The starting design was a 94-residue minibinder that set two helices against Cystatin-B from Clupeocephala, a member of the cystatin family of cysteine protease inhibitors.

Target sequence: MFYMWTESEQFGIMSMTGMSSELQDAIPEVQIICRKIRPHAEIQAGKNYYVFIAVKYKTQLVNGTNYFIKVHVGGDEYVHLRVYESLPHAGSKLELCGIQMSKTRFDPVEFF

Starting binder sequence: SKIREIRIKFFDAVVEIMEELFEGGGGSKKTRKLYAALLRFYIAVENGDEEDEDEEEKFFKKFLKLFKKSKIEDKKLIKLVKKLVKLFKEIRKQ

Backbone model:
């Protein structure tokens, strides 16, 4: 019953992909995620970034959480990350799902 | 160059302050506000061109005001903030 919301009854199906946040300023918890993911992001990008500071992010609930994070990496260069975090009972494991390179401060954070 | 070296040190000080804020129990409303203000200041300085000097000063003053109000007694954090102030003043001289 409580998995069926009505309003919430559709959340049982949509909670996998339908619940998202608006764009927010980065918070300490998001920066911690970036710190943990940074080695994976640098390997996948084939680059060693000078800095790796989260500036903006939004989330999407998907039996866990997808984080879409705008990260400053030096000069006027940014990257956008997709990072999956599993639910707490599954260990809150982090996975780098994708990286969009060569972004600017003006590029919007989109779901991808 | 000397300005590039000063900016590197400034950035490193910002990162150390951010880390100290959340290692010290960064869940409090006070430390979250400081983190947000510091991030805004960082962005203003990193995006800084000559037309944005007022924005840099605005966020710098906001961060310092919040830090002073916080009455935080963490000696490491206080030392880092003093270093940040010195480095920002050096950047503004250039």
């Amino acid at each position: 019953m409580f998995y069926m919301w009505t309003e919430s009854e559709q959340f049982g199906i949509m909670s996998m992909t339908g619940m998202s946040s608006e764009l927010q300023d980065a918070i300490p918890e998001v920066q911690i995620i970036c710190r943990k993911i940074r080695p994976h992001a640098e390997i996948q990008a084939g680059k060693n970034y000078y800095v790796f500071i989260a500036v903006k992010y939004k989330t999407q609930l998907v039996n866990g959480t997808n984080y879409f994070i705008k990260v400053h990496v030096g000069g006027d260069e940014y990257v956008h990350l997709r990072v999956y975090e599993s639910l707490p009972h599954a260990g809150s494991k982090l996975e780098l799902c994708g990286i969009q390179m060569s972004k600017t401060r003006f590029d919007p954070v989109e779901f991808f | 160059s000397k300005i590039r070296e000063i900016r590197i040190k400034f950035f490193d000080a910002v990162v150390e302050i951010m880390e100290e804020l959340f290692e010290g129990g960064g869940g409090s409303k006070k430390t979250r506000k400081l983190y947000a203000a510091l991030l805004r200041f960082y962005i203003a300085v990193e995006n800084g061109d000559e037309e944005d000097e007022d924005e840099e000063e605005k966020f710098f003053k906001k961060f310092l005001k919040l830090f002073k109000k916080s009455k935080i007694e963490d000696k490491k954090l206080i030392k880092l903030v003093k270093k940040l102030v010195k480095l920002f003043k050096e950047i503004r001289k250039q």

All structures and effects on binding described here were computed by a model, not measured.

On binder helix 1, I8 rested against target Y50, V15 and M18 covered target I53, and F22 met target P28 and I32. On helix 2, Y35 lay over target I27 and P28, L39 reached target A26 and V55, and I43 also touched V55. Binder Y42 sat against target I53 and hydrogen-bonded to target H72, while binder E46 and N47 met target H72 and R105, respectively. Salt bridges joined binder R32 to target E29 and binder R40 to target D25, although R40 also lay near the positively charged target K56.

## Step 1: E19F, Y42E and I43V

With E19F, Y42E and I43V, the design ranked far worse than the start. Binder E19 had grazed target R35, Y42 had engaged target I53 and H72, and I43 had covered target V55. The model could not place the variant reliably, so its contacts were unknown. Exchanging an aromatic ring for a carboxylate beside nonpolar I53 was a plausible cause, though not an isolated one.

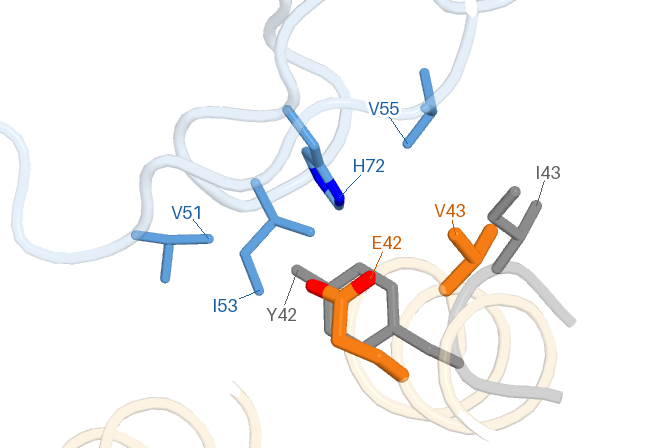
Y42E and I43V beside target V51, I53, V55 and H72, with old side chains in gray, new ones in orange and target residues in blue. Throughout, dashed lines are the polar contacts of just the one model drawn; a bond that most other predictions lack is treated as absent in the text.

## Step 2: E19N

E19N alone was predicted to diminish binding. The glutamate had only brushed target R35, and the shorter, neutral asparagine made no lasting contact. Elsewhere, binder Y35 gained target Q31, while binder L39 lost target V55. Losing a loose attraction to the arginine may have mattered, but so faint a contact offered only a partial explanation.

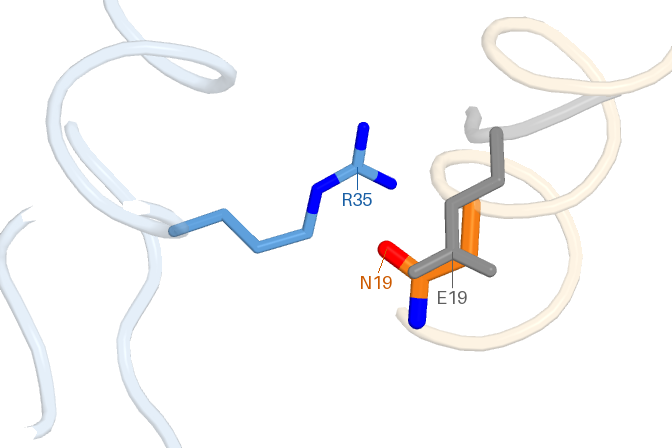
E19N shown with target R35.

## Step 3: R32F, Y35D and E46Y

The predicted effect of R32F, Y35D and E46Y was negative. Binder F32 lay against target P28 and E29 but could not keep the salt bridge to the latter, and D35 retained target P28 while losing I27. Binder Y46 stayed on target H72 and added a backbone hydrogen bond with target Y78. The lost ion pair and a new charge beside nonpolar P28 may have outweighed that gain.

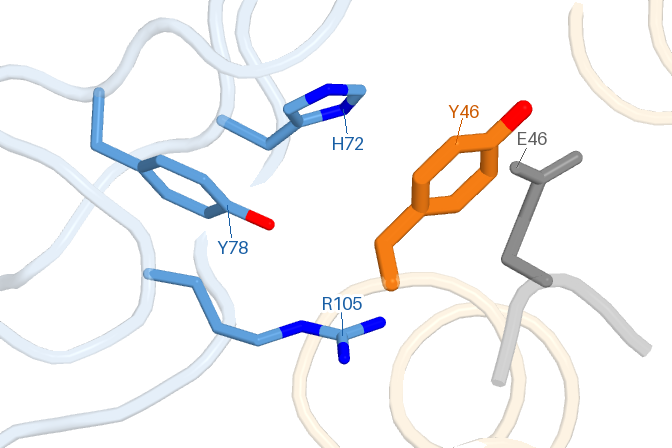
E46Y with target H72, Y78 and R105, the old binder superimposed on the new pose.

## Step 4: R32F, I43M and E46Y

Combining R32F, I43M and E46Y made the design far less likely to bind, by the model. Binder F32 again gave up the salt bridge to target E29 and touched only target P28. M43 and Y46 kept their predecessors' partners, target V55 and H72. Both variants carrying R32F and E46Y had now fallen behind, casting suspicion on that pair, but the contacts did not explain the larger drop here.

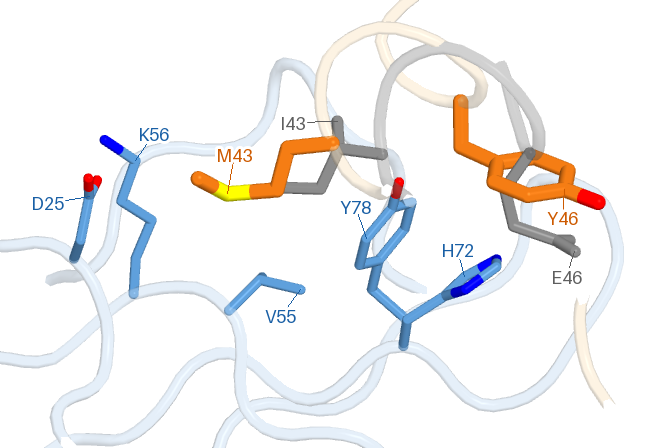
E46Y and I43M among target D25, V55, K56, H72 and Y78.

## Step 5: D12K, Y35M and E46I

D12K, Y35M and E46I together were predicted to boost binding, and this design became the running best. Where binder E46 had met only target H72, I46 also reached target V55 and Y78, suggesting that a branched hydrocarbon suited this largely nonpolar patch. Binder K12 settled against target Y50, which D12 had skimmed, and M35 kept target P28. Binder E19 also formed a salt bridge with target R35. No single substitution could be credited.

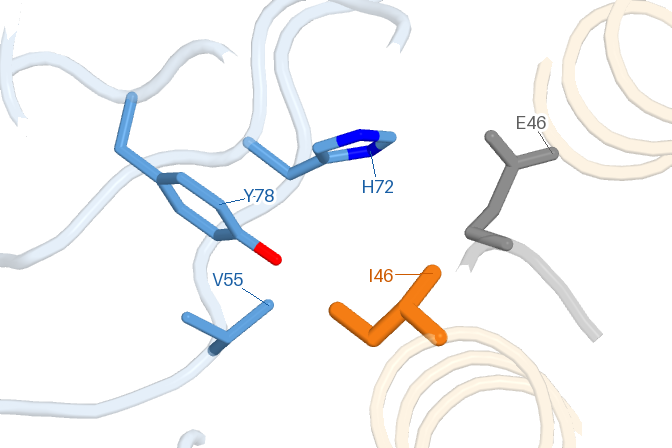
E46I alongside target V55, H72 and Y78.

## Step 6: F11L

F11L was predicted to be harmless but brought no gain, so it was not kept. In the running best, binder F11 leaned on target H72, whereas the smaller leucine had no consistent partner. That ring contact appeared dispensable, perhaps because binder Y42 and I46 also engaged the histidine.

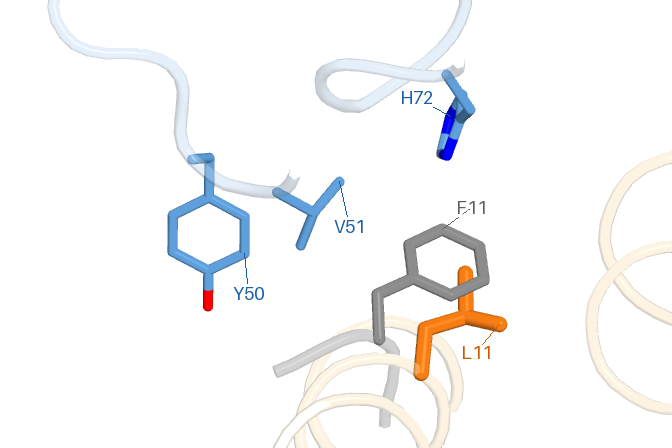
F11L near target Y50, V51 and H72.

## Step 7: I43P

I43P was predicted to be very harmful. The isoleucine had rested on target V55, and the model found no dependable placement for the variant. Proline lacks the amide hydrogen needed for helical hydrogen bonding, so it probably distorted helix 2, which supplied much of the interface.

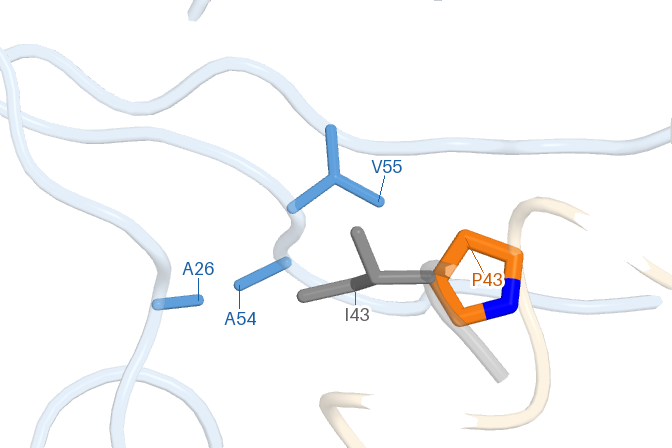
I43P with target A26, A54 and V55, the variant superimposed on the earlier design's pose.

## Step 8: K12W

The K12W variant ranked about level with the running best and was set aside. Tryptophan lay against target Y50 as lysine had. New contacts appeared elsewhere, including a backbone hydrogen bond between binder I8 and target Y50, yet extra bulk at position 12 seemed to offer no net advantage.

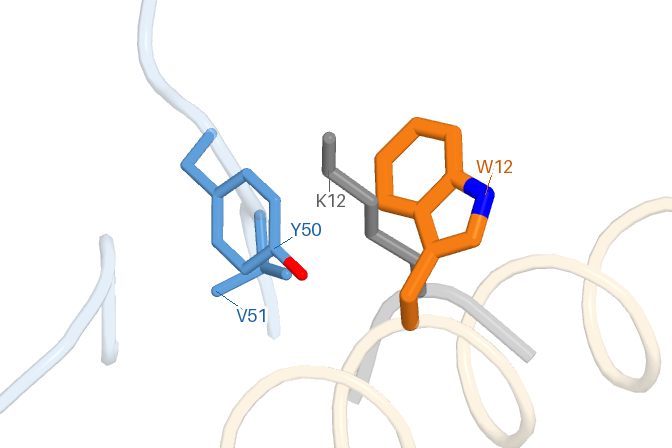
K12W next to target Y50 and V51.

## Step 9: R40K

The predicted effect of R40K was neutral, and arginine stayed. Binder R40 had formed a salt bridge with target D25, while lysine, despite its matching charge, held no regular contact. This suggested that the bridge contributed little, as is common for ion pairs that compete with water.

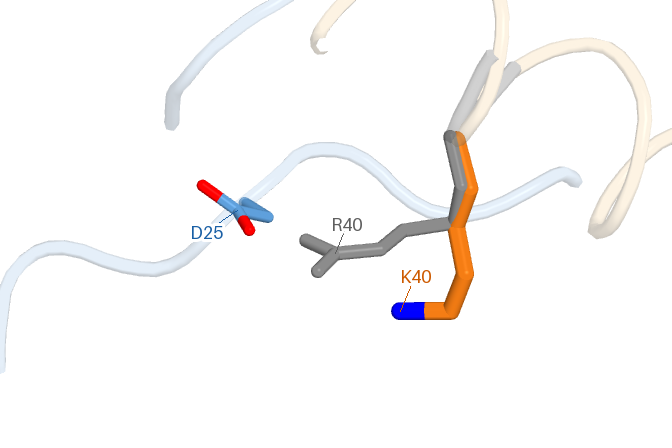
R40K shown with target D25.

## Step 10: E19W, F22D and N47A

E19W, F22D and N47A were predicted to diminish binding sharply. Binder W19 still touched target R35, but the salt bridge passed to D22, which put a charge against target I32 where a phenyl ring had been. Binder A47 kept only a backbone hydrogen bond with target R105, and R40 lost its bridge to target D25. Stripping water from a carboxylate beside I32 may have been costly, although the other substitutions could have contributed.

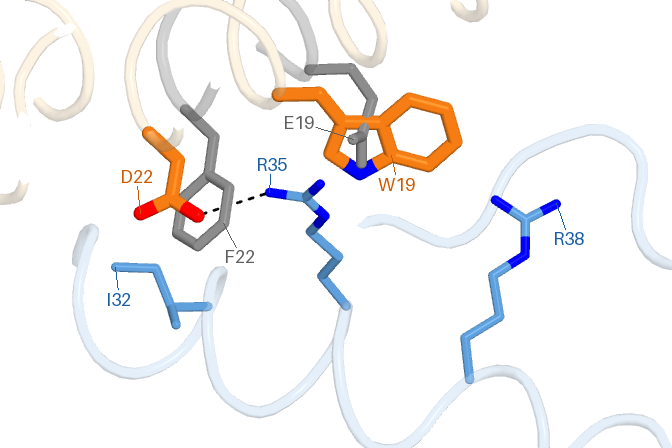
F22D and E19W beside target I32, R35 and R38.

## Step 11: Y42H

Y42H made the design more likely to bind, by the model, and was carried forward. Like tyrosine, histidine sat against target I53 and H72 and hydrogen-bonded to the latter. The new contacts lay elsewhere: binder F11 met target V51, V14 met target I53, and L39 met target Q31. The smaller ring may have let both helices settle closer while preserving the polar interaction.

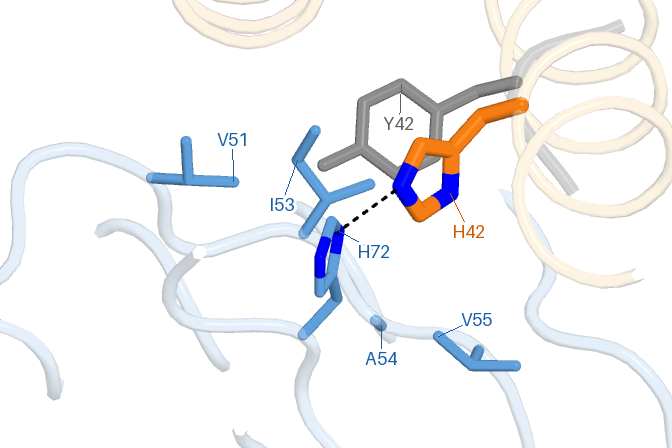
Y42H among target V51, I53, A54, V55 and H72.

## Step 12: L39Y

L39Y ranked far worse than the new running best. Leucine had nestled among target I27, P28 and Q31. Tyrosine kept those partners, reached target I53 and hydrogen-bonded to Q31, but binder A36, I43 and I46 lost their contacts with target P28, D25 and V55, respectively. The larger ring probably wedged the rest of helix 2 away from the surface.

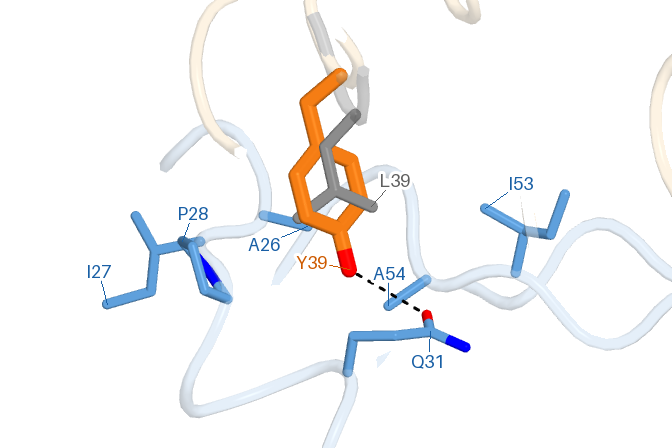
L39Y with target A26, I27, P28, Q31, I53 and A54.

## Step 13: L39N

For L39N, the predicted effect was strongly negative. Asparagine replaced leucine's packing with hydrogen bonds to target Q31 and the backbone of target A26. Binder I46 lost target Y78, although binder E50 gained a salt bridge to target R105. Taken with L39Y, this suggested that the site favored a snug aliphatic side chain over added hydrogen bonds.

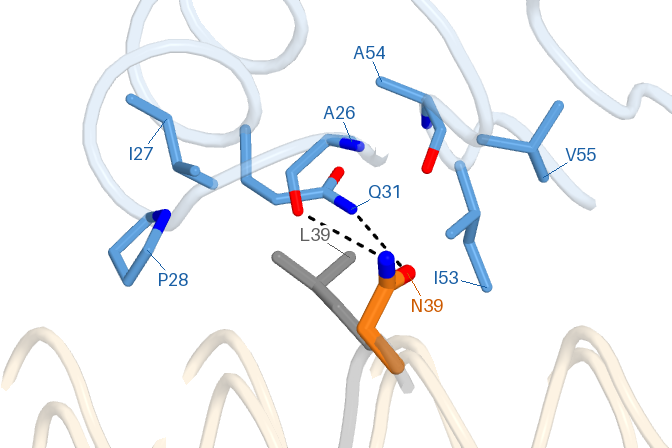
L39N with target A26, I27, P28, Q31, I53, A54 and V55.

## Step 14: E23D

E23D left predicted binding essentially unchanged and was not adopted. Both acids formed a salt bridge with target R35, and binder F22 picked up target Q31 in the variant. The long, flexible arginine could presumably accommodate either side-chain length.

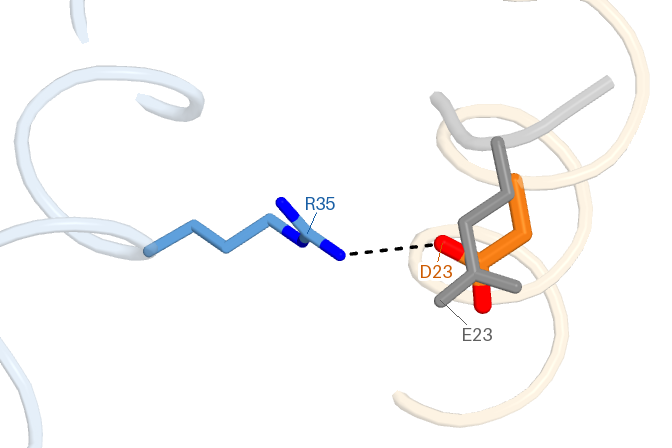
E23D next to target R35.

## Step 15: F11R, M18N and M35Y

Together, F11R, M18N and M35Y were predicted to be highly harmful. Binder F11 had covered target V51 and H72, whereas arginine only skimmed target H72, G75 and D76. Binder N18 met target I53, and the restored Y35 touched target P28 and Q31. Binder K12, V14 and E19 all lost packing contacts, suggesting that polar residues facing target V51 and I53 had unsettled helix 1, though the individual effects could not be separated.

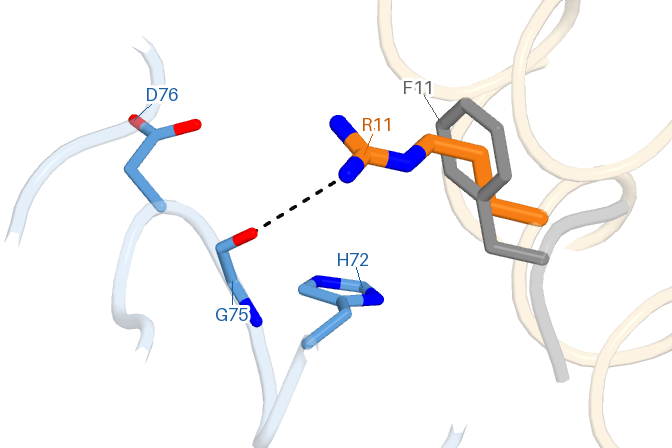
F11R with target H72, G75 and D76, the old binder superimposed on the new pose.

## Step 16: I8N, F11Y and F22L

The design with I8N, F11Y and F22L ranked better and became the running best. Binder N8 traded contact with target Y50 for a hydrogen bond to the backbone of target G75. Y11 kept target V51 and H72, and L22 kept target I32 and R35. Binder M18 and M35 both closed on target Q31, and M18 on target I53, while K12 left target Y50. The new hydrogen bond or the adjusted packing could have been responsible.

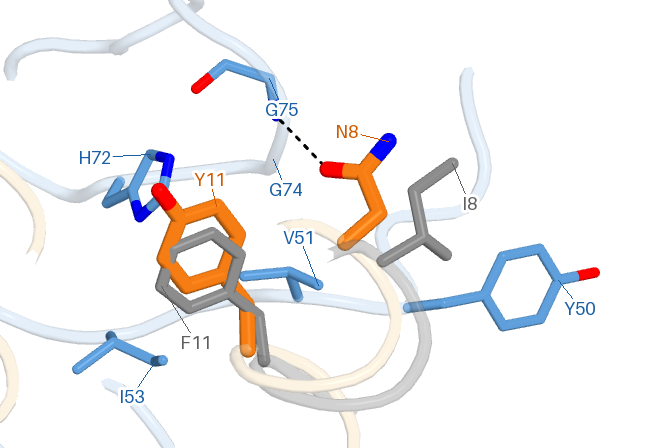
F11Y and I8N among target Y50, V51, I53, H72, G74 and G75.

## Step 17: K12S, L22W and I43F

K12S, L22W and I43F left the design about as likely to bind, by the model, and were not retained. Binder position 12 stayed marginal, and W22 met target I32 and R35 as leucine had. Binder F43 kept target V55 while exchanging target D25 for K56. Positions 22 and 43 apparently had room for larger hydrophobic groups, unless opposing effects cancelled.

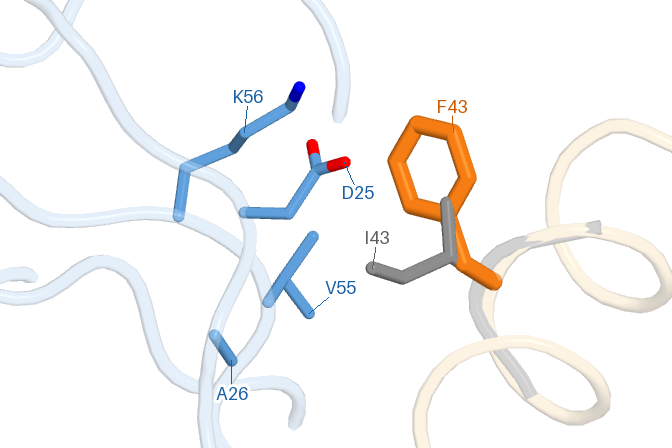
I43F near target D25, A26, V55 and K56.

## Step 18: E19R, L22M and N47Y

The net predicted effect of E19R, L22M and N47Y was negligible, so the running best stood. Binder R19 lost the salt bridge to target R35 and approached the similarly charged target R38, while M22 shifted from target I32 toward Q31. Binder Y47 spread over target V55, R105 and F106, where asparagine had only hydrogen-bonded to R105. This broader contact, along with a new hydrogen bond from binder E16 to target Y50, may have offset the poorer charge pairing.

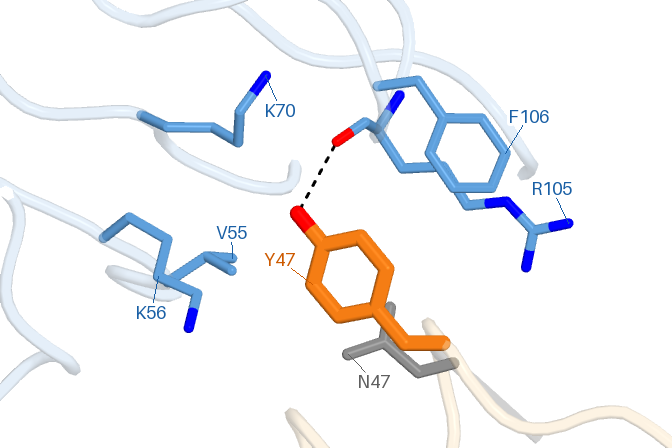
N47Y beside target V55, K56, K70, R105 and F106.

## Step 19: R40N

R40N was predicted to be neither helpful nor harmful and was not kept. The salt bridge to target D25 gave way to a glancing contact. As with R40K, the result implied that this ion pair was expendable.

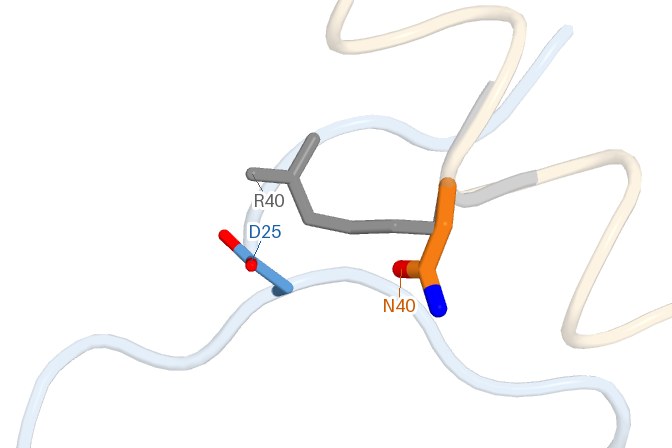
R40N shown with target D25.

## The final design and what the target favored

The best design overall came from step 16 and carried I8N, F11Y, D12K, F22L, Y35M, Y42H and E46I. It ranked far better than the start, and its interface was predicted with confidence.

Final binder sequence: SKIREIRNKFYKAVVEIMEELLEGGGGSKKTRKLMAALLRFHIAVINGDEEDEDEEEKFFKKFLKLFKKSKIEDKKLIKLVKKLVKLFKEIRKQ

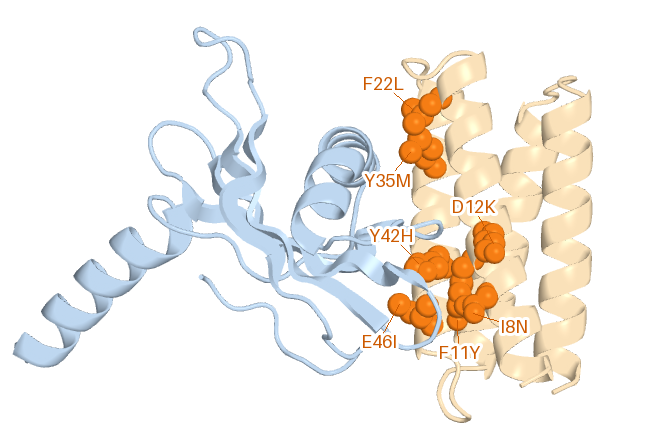
The whole final complex, with the target in pale blue, the binder in pale orange and side chains that differ from the start as orange spheres.

The predictions favored a closely fitted, mostly hydrophobic face. On binder helix 2, that meant leucine at 39 against target I27, P28 and Q31, histidine at 42 against target I53 and H72, and nonpolar residues at 43 and 46 over target V55. On helix 1, V14, V15 and M18 covered target I53, an aromatic ring at 11 met target V51, and a hydrophobic residue at 22 met target I32. The evidence was most direct for L39 and H42, since binder N8, M35 and I46 arrived only in combinations.

Around that face, the favored design paired binder N8 with the backbone of target G75, E19 with target R35, R32 with target E29, and N47 with target R105. Binder positions 12 and 40 tolerated varied side chains, and 23 accepted either acid. The predictions argued against proline at 43, tyrosine or asparagine at 39, and asparagine at 19. Less directly, they also disfavored charges at binder positions 11, 22, 35 and 42, where the target presented largely nonpolar surface.